User: A lone histidine sits in a loop between helices of my target, a helix-turn-helix transcriptional regulator from Gammaproteobacteria. I have an antibody Fv designed against that surface.

Target: MATLTTNIRFIRLPEVIRTSGLSRSQIYRLCASGHFPQSVKLGEATAAWVEAEIQQWCAAQVAARNEQEAA

Starting Fv: VH: QVQLVQSGAEVKKPGASVKVSCKASGYTFTFAPIHWVRQAPGQGLEWMGWINPLFDKTNYAQKVQGRVTMTADTSTSTAYMDLRSLRSDDTAVYYCARTNEGGTPSVWGQGTTVTVSS VL: DIVMTQTPLSLSVTPGQPASISCKSSQSLLGSDGINFLYWYLQKPGQPPQLLIYEGSNRASGVPDRFSGSGSGTDFTLKISRVEAEDVGIYYCMQLLQAPLTFGQGTKVEIK

Co-folded model of the target and the binder:
């Protein structure tokens, strides 16, 4: 198996909010239920997200909407 | 229609393992995580964990951490829950459930009875 | 872990009469966005659980309007205005604020 991975970019909560359109509360709740990408701990008190995972989540939401419209 | 269909009942001895399957249909399997919840006879519901097949990530309840493995096969749209080192108190009905867009378990499988007895 | 406490644990109701179930959480379920992450499920005999109420007070699709949820923060109530034979089963509250997801002990509703 080959996976092409060139760069990992970490983004913090304000950018996660801007990118996803979710509120702070909703991001943490959806993490808890497994619906949203898990944060990465970059230190004792620093949480960040992998940008590619956030983009992938967003793409899945668009795909789900398109599936609903086709139905 | 969204459906989750689980594998059949199992009878096991203490120390054995069980692997319960949960086949999803009616939606794209990677769009929502699958939760596993069990219910011992005459008891309430106990959350065991979830798997998100989009990210191939899991989260397990502490009580079963180290004994459970949740996996997903996207080619067959099937989630699996493997519980090892079974004890009599693992006797329960095991449910899989898909979350809705708000993250809430909403579509449930029919349940799989696992009986652990010597 | 967030502890969810239901009362009563058992309820025997004459058909057509109201029923009320209380759920208390060990910490507030009210998010900063004003949403309570409290959910009610019904498990009818021999069936898996089914979602009745989401986010404290919203009925799930197909749920009759005789079911209503209320409350906020740590104190929540499920009401059935007129209990019917099909409402028999065990009612659970659940929190979705944080993992591990936790359920109340259940309230068994029976017809007498």
């Amino acid at each position: 198996m080959a996976t092409l991975t060139t760069n990992i970019r970490f983004i913090r909560l304000p950018e996660v909010i801007r990118t996803s359109g979710l509120s702070r509360s909703q991001i943490y709740r959806l993490c808890a239920s497994g619906h949203f990408p898990q944060s990465v701990k970059l230190g004792e008190a620093t949480a960040a997200w992998v940008e590619a995972e956030i983009q992938q989540w967003c793409a899945a939401q668009v795909a789900a909407r398109n599936e609903q419209e086709a139905a | 229609q969204v459906q989750l269909v689980q594998s059949g009942a199992e009878v096991k001895k203490p120390g054995a393992s069980v692997k319960v399957s949960c086949k999803a249909s009616g939606y794209t399997f990677t769009f929502a995580p699958i939760h596993w919840v069990r219910q011992a006879p005459g008891q309430g519901l106990e959350w065991m964990g979830w798997i998100n097949p989009l990210f191939d990530k899991t989260n397990y309840a502490q009580k079963v951490q180290g004994r459970v493995t949740m996996t997903a096969d996207t080619s067959t749209s099937t989630a699996y829950m493997d519980l090892r080192s079974l004890r009599s108190d693992d006797t329960a009905v095991y449910y899989c459930a898909r979350t809705n867009e708000g993250g809430t378990p909403s579509v449930w499988g029919q349940g799989t009875t696992v009986t652990v007895s010597s | 872990d967030i502890v969810m406490t239901q009362t009563p644990l058992s309820l025997s109701v004459t058909p057509g009469q109201p029923a009320s179930i209380s759920c208390k959480s060990s910490q507030s379920l009210l998010g900063s966005d004003g949403i309570n992450f409290l959910y009610w499920y019904l498990q009818k005999p021999g069936q898996p659980p089914q979602l009745l109420i989401y986010e404290g007070s919203n009925r799930a699709s197909g749920v009759p309007d005789r079911f209503s949820g209320s409350g906020s923060g740590t104190d929540f109530t499920l009401k059935i205005s007129r209990v019917e034979a099909e409402d028999v089963g065990i009612y659970y509250c659940m929190q979705l604020l944080q993992a591990p997801l936790t359920f109340g002990q259940g309230t068994k509703v029976e017809i007498k």

Advisor: Every structure and binding outcome here comes from computation, not measurement. H: and L: mark the antibody's heavy and light chains, and unprefixed residues belong to the target. Numbering is sequential along each chain. Each step starts from the parent, the best design so far.

User: What is the expected effect of H:H35→V on binding?

Advisor: It is expected to diminish binding, so the parent stays. In CDR-H1, H:H35 rests against S33 and hydrogen-bonds to its backbone. Valine cannot make that side-chain bond, a plausible cause, though its own placement is uncertain.

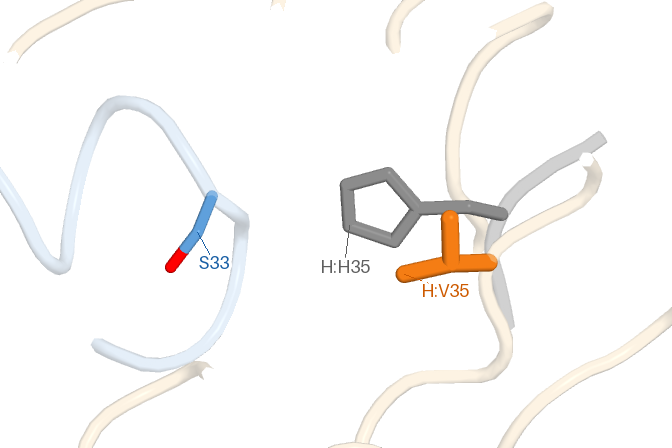
H:H35→V beside S33, with the old side chain gray, the new one orange and target residues blue. Only one of the repeated predictions is pictured each time, with dashes for its possible hydrogen bonds; only those that persist from model to model count as bonds in the text.

User: Predict the consequence of H:L54→H for target engagement.

Advisor: Probably weaker engagement, and the mutation is dropped. H:L54 in CDR-H2 lies against Q56 on a target helix. The histidine cannot be placed reliably, so the contacts leave the cause open.

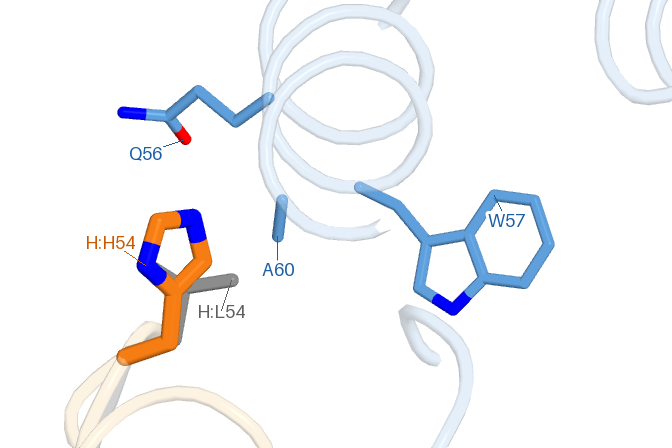
H:L54→H with Q56, W57 and A60.

User: If I introduce L:D33→E, does binding go down?

Advisor: No, predicted binding holds steady, and aspartate stays. In this parent, L:D33 in CDR-L1 only grazes S23 and S25. The longer glutamate hydrogen-bonds to both, perhaps gaining little over bonds to water.

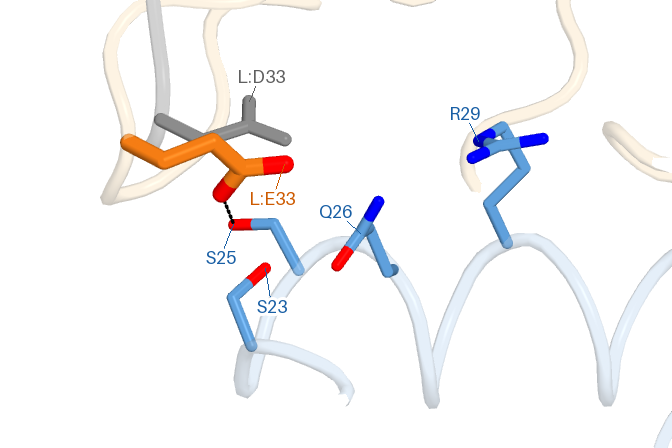
L:D33→E with S23, S25, Q26 and R29.

User: How do H:A32→Y and L:F37→N together affect recognition?

Advisor: Predicted recognition improves greatly, making this the new parent. H:A32 hardly reaches the target's H35, whereas tyrosine packs against it. L:F37 leans on R29, and asparagine keeps that contact while adding a hydrogen bond. Better coverage of the histidine and a polar partner for the arginine could both help, but this step cannot separate them.

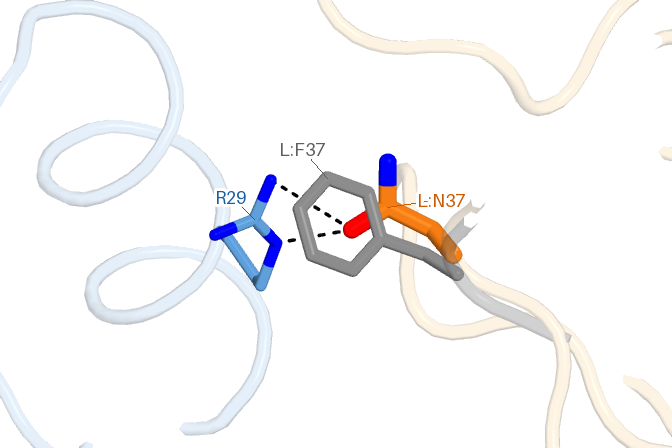
L:F37→N beside R29.

User: What should I expect from H:P33→A?

Advisor: It is expected to enhance binding and is carried forward. Proline touches G34 and H35. Alanine touches only G34, but the backbone of H:E101 gains a hydrogen bond to the target's H35. Removing the rigid proline ring may let the loops settle more favorably.

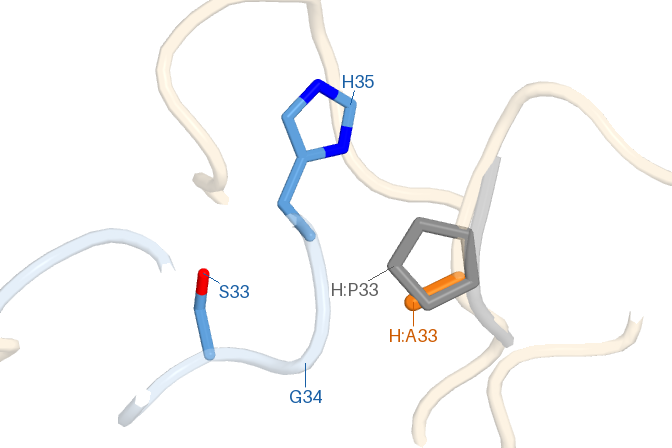
H:P33→A with the target's S33, G34 and H35.

User: What does H:T99→V do to engagement?

Advisor: Engagement is probably stronger, and this becomes the parent. H:T99 in CDR-H3 hydrogen-bonds to the target's H35, while the similarly sized valine packs against it. The backbone bond from H:E101 to that histidine also disappears. This suggests that nonpolar contact with the ring is worth more here than those hydrogen bonds.

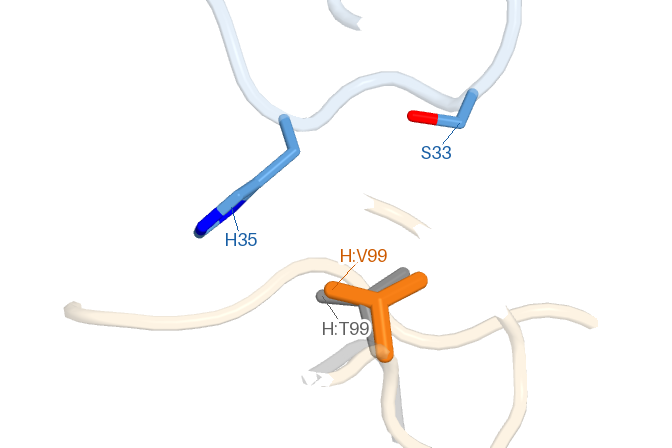
H:T99→V with the target's S33 and H35.

User: Does binding go down with L:D33→N plus L:L96→E?

Advisor: Yes, predicted binding drops sharply, so neither is kept. In the current parent, L:D33 contacts S25 and forms a salt bridge with R29, while L:L96 in CDR-L3 packs against R29 and S33. Asparagine bonds to S23 and S25 but gives up the bridge, which passes to the new glutamate, still touching S33. Elsewhere, H:G102 gains a backbone bond to R29 and H:T28 loses its backbone bond to E67.

Burying a charge in place of leucine may be costly, but either mutation could be responsible.

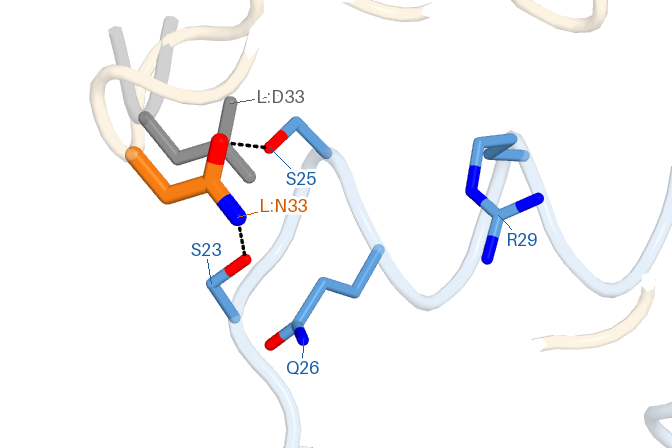
L:D33→N with S23, S25, Q26 and R29.

User: How well does the antibody recognize the target with H:E101→S?

Advisor: Modelled recognition looks essentially the same, and the parent stands. Glutamate hydrogen-bonds to Q68, whereas the shorter serine merely brushes L30 and H35. The bond to Q68 therefore seems dispensable.

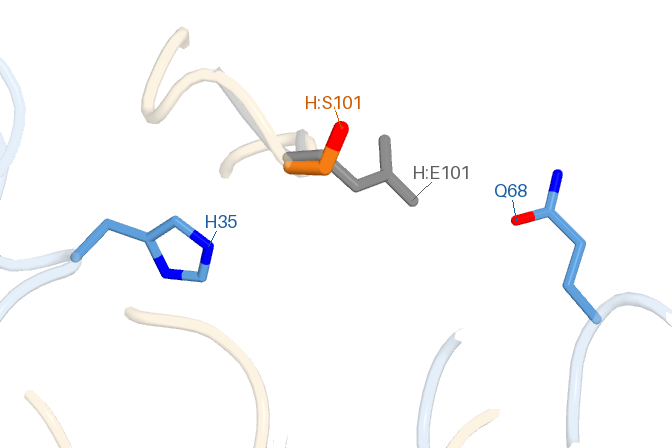
H:E101→S with the target's H35 and Q68.

User: What is the expected effect of L:A99→L?

Advisor: No real effect is expected, so alanine stays. L:A99 in CDR-L3 scarcely meets A32. Leucine is long enough to pack against it, but that small patch apparently offers little.

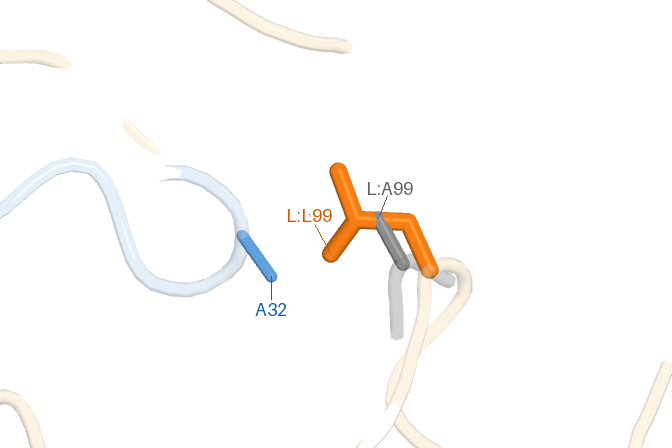
L:A99→L beside the target's A32.

User: Predict engagement with H:T28→K and H:A33→S together.

Advisor: Probably weaker, and the pair is set aside. H:T28 hydrogen-bonds to E67 through both backbone and side chain. Lysine only rests against E67, with no salt bridge despite the opposite charges. At H:33, serine replaces alanine's packing with a bond to the G34 backbone. The cost could lie in the lost E67 bonds, in a hydroxyl crowding the target loop, or both.

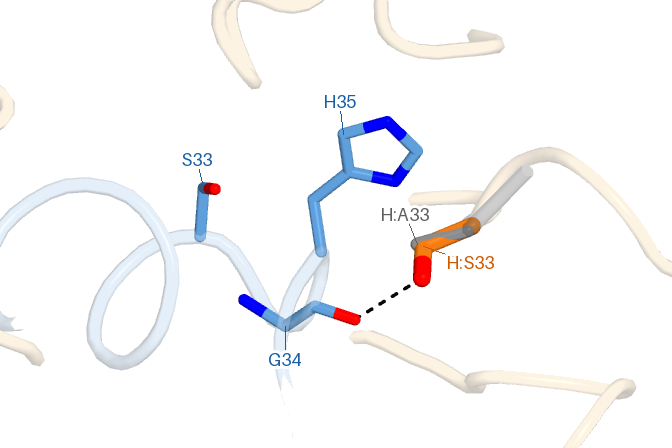
H:A33→S with the target's S33, G34 and H35.

User: If I introduce L:A99→I, does binding fall?

Advisor: No, it is predicted to hold steady, and the parent is unchanged. Isoleucine turns alanine's glancing contact with A32 into packing, as leucine does. Extra nonpolar bulk seems tolerated here but unrewarded.

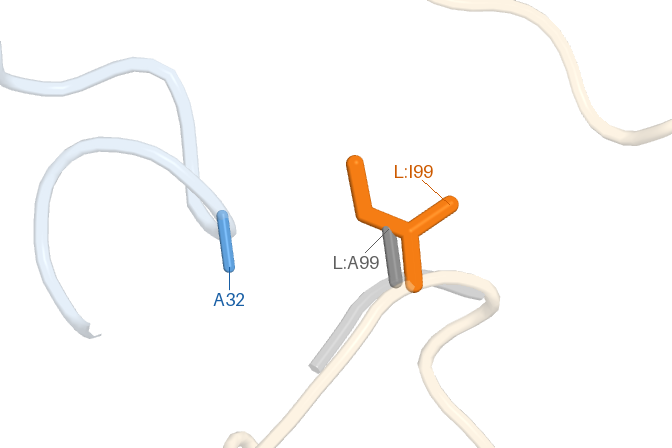
L:A99→I beside the target's A32.

User: What happens to recognition with H:G102→Y?

Advisor: It looks about the same in the prediction, so glycine remains. Both residues only skim L30 from CDR-H3. H:E101 gains a backbone bond to the target's H35 and L:I35 meets R29, but the large ring itself finds no substantial partner.

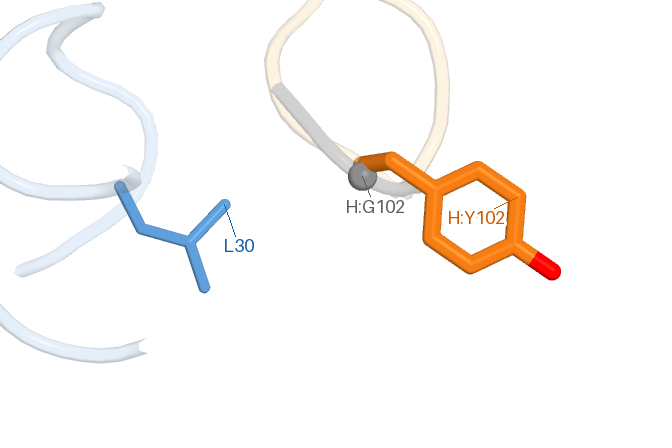
H:G102→Y beside L30.

User: And the expected effect of H:G102→S?

Advisor: Essentially none is expected, and it is not carried forward. Serine, like glycine, hardly contacts L30, while L:I35 replaces L:L96 against R29. With small and large residues faring alike, this side chain probably contributes little.

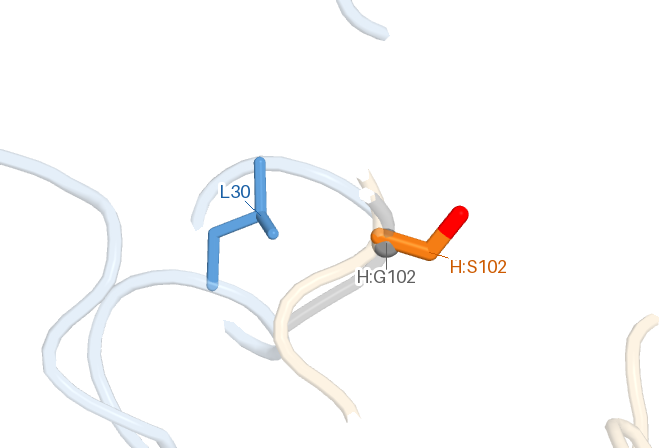
H:G102→S beside L30.

User: What is the consequence of L:N37→I for engagement?

Advisor: Probably no change, so asparagine stays. Isoleucine still packs against R29 but cannot hydrogen-bond to it, and L:L96 loses its own R29 contact. The asparagine's bond thus looks optional, which cautions against crediting it for the gain from H:A32→Y with L:F37→N.

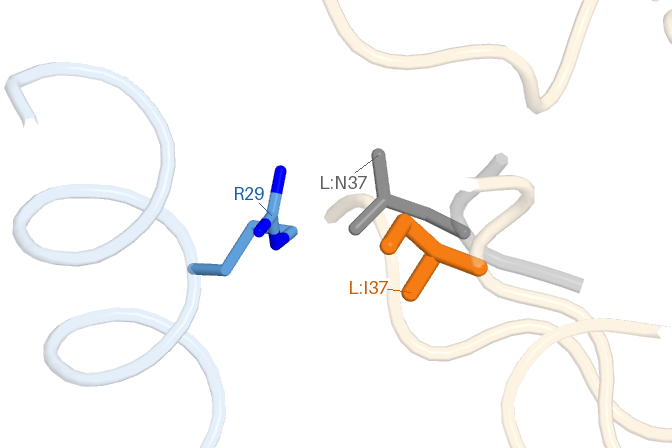
L:N37→I beside R29.

User: Does H:H35→Q lower binding?

Advisor: No, computed binding stays level, and the parent keeps histidine. Glutamine reproduces both the packing against S33 and the bond to its backbone, and L:L101 picks up contact with A32. Set beside valine's result in the starting design, this suggests the position needs enough reach and a hydrogen-bond donor, with or without a ring.

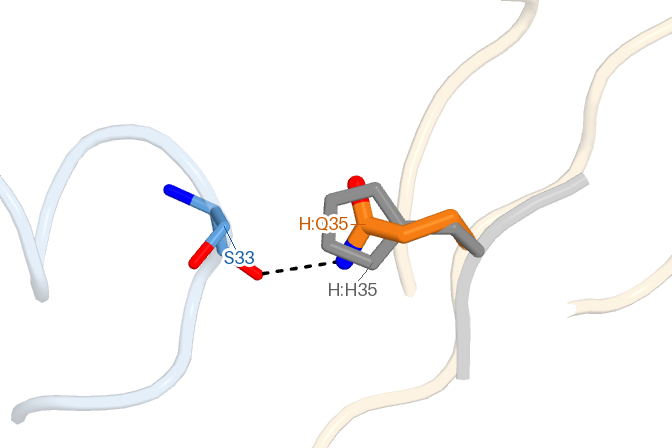
H:H35→Q beside S33.

User: How does H:L54→S affect recognition?

Advisor: Predicted recognition is much the same, so leucine remains. Serine swaps packing against Q56 for a hydrogen bond to it, while H:T28 loses its backbone bond to E67. A polar residue is evidently acceptable, so histidine's poorer showing may reflect its shape or bulk.

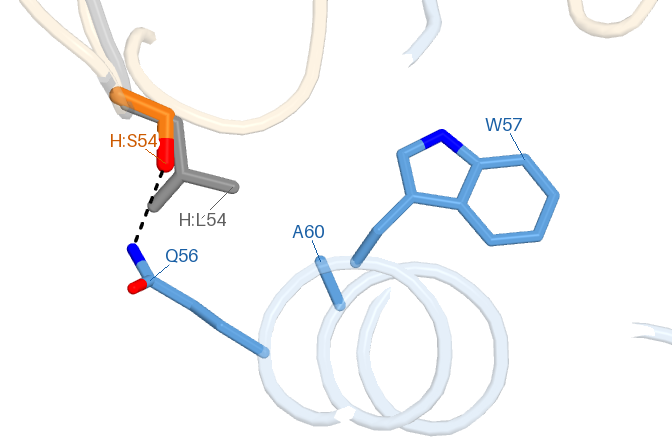
H:L54→S with Q56, W57 and A60.

User: What is expected from H:V99→G combined with H:E101→Q?

Advisor: They are expected to diminish binding greatly, and the parent stays. Glycine loses valine's packing against the target's H35 and keeps no stable contact. H:Q101 makes a backbone bond to that histidine but lacks glutamate's bond to Q68, and H:G103 loses its backbone bond to S33.

Since H:E101→S gives up the Q68 bond harmlessly, glycine is the likelier cause, perhaps leaving a cavity and loosening CDR-H3. Neither mutation is examined alone, however.

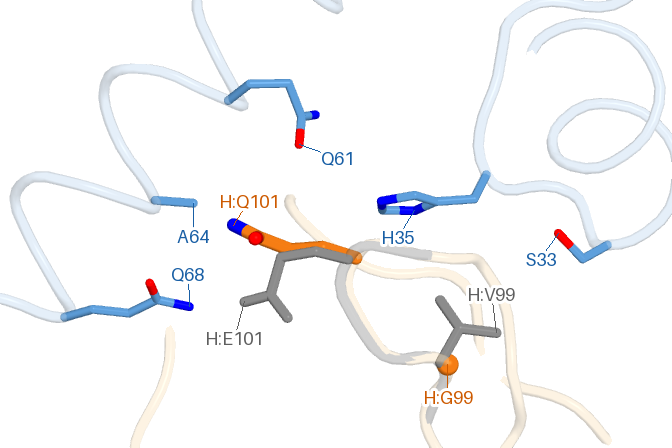
H:V99→G and H:E101→Q with the target's S33, H35, Q61, A64 and Q68.

User: Which design comes out best overall?

Advisor: The one carrying H:A32→Y, H:P33→A, H:T99→V and L:F37→N. Its predicted binding is far better than the start's, and its interface is modelled with confidence.

Final Fv: VH: QVQLVQSGAEVKKPGASVKVSCKASGYTFTFYAIHWVRQAPGQGLEWMGWINPLFDKTNYAQKVQGRVTMTADTSTSTAYMDLRSLRSDDTAVYYCARVNEGGTPSVWGQGTTVTVSS VL: DIVMTQTPLSLSVTPGQPASISCKSSQSLLGSDGINNLYWYLQKPGQPPQLLIYEGSNRASGVPDRFSGSGSGTDFTLKISRVEAEDVGIYYCMQLLQAPLTFGQGTKVEIK

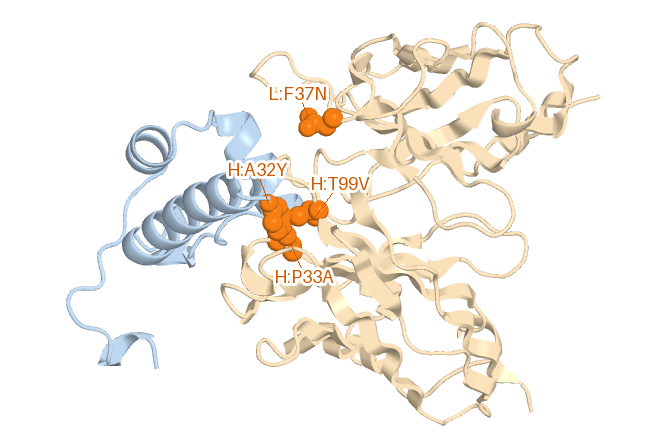
The whole final complex, with the target pale blue, the antibody pale orange and side chains that differ from the start as orange spheres.

User: What does this target want from a binder?

Advisor: The predictions favor a close fit around S33, G34 and H35. That means nonpolar valine at H:99, small alanine at H:33, and a donor such as histidine or glutamine at H:35 to reach the S33 backbone. Tyrosine at H:32 also covers the target's histidine, though its benefit is seen only in a pair.

At R29, they favor keeping acidic L:D33 together with nonpolar L:L96, with asparagine or isoleucine at L:37. At E67, the favored design has hydrogen-bonding H:T28. H:F31 and H:F55 lay aromatic rings along the helical stretch from E53 to E67, while H:W50 and H:N52 bond to the backbone of A32 and G34. These last four are never varied, so their importance is inferred from contacts alone.

The predictions tolerate the substitutions made singly at H:101, H:102 and L:99. They disfavor valine at H:35, histidine at H:54, proline at H:33 and the pairing of H:K28 with H:S33. Above all, they advise against the pairs that strip the side chain from H:99 or move the negative charge from L:33 to L:96.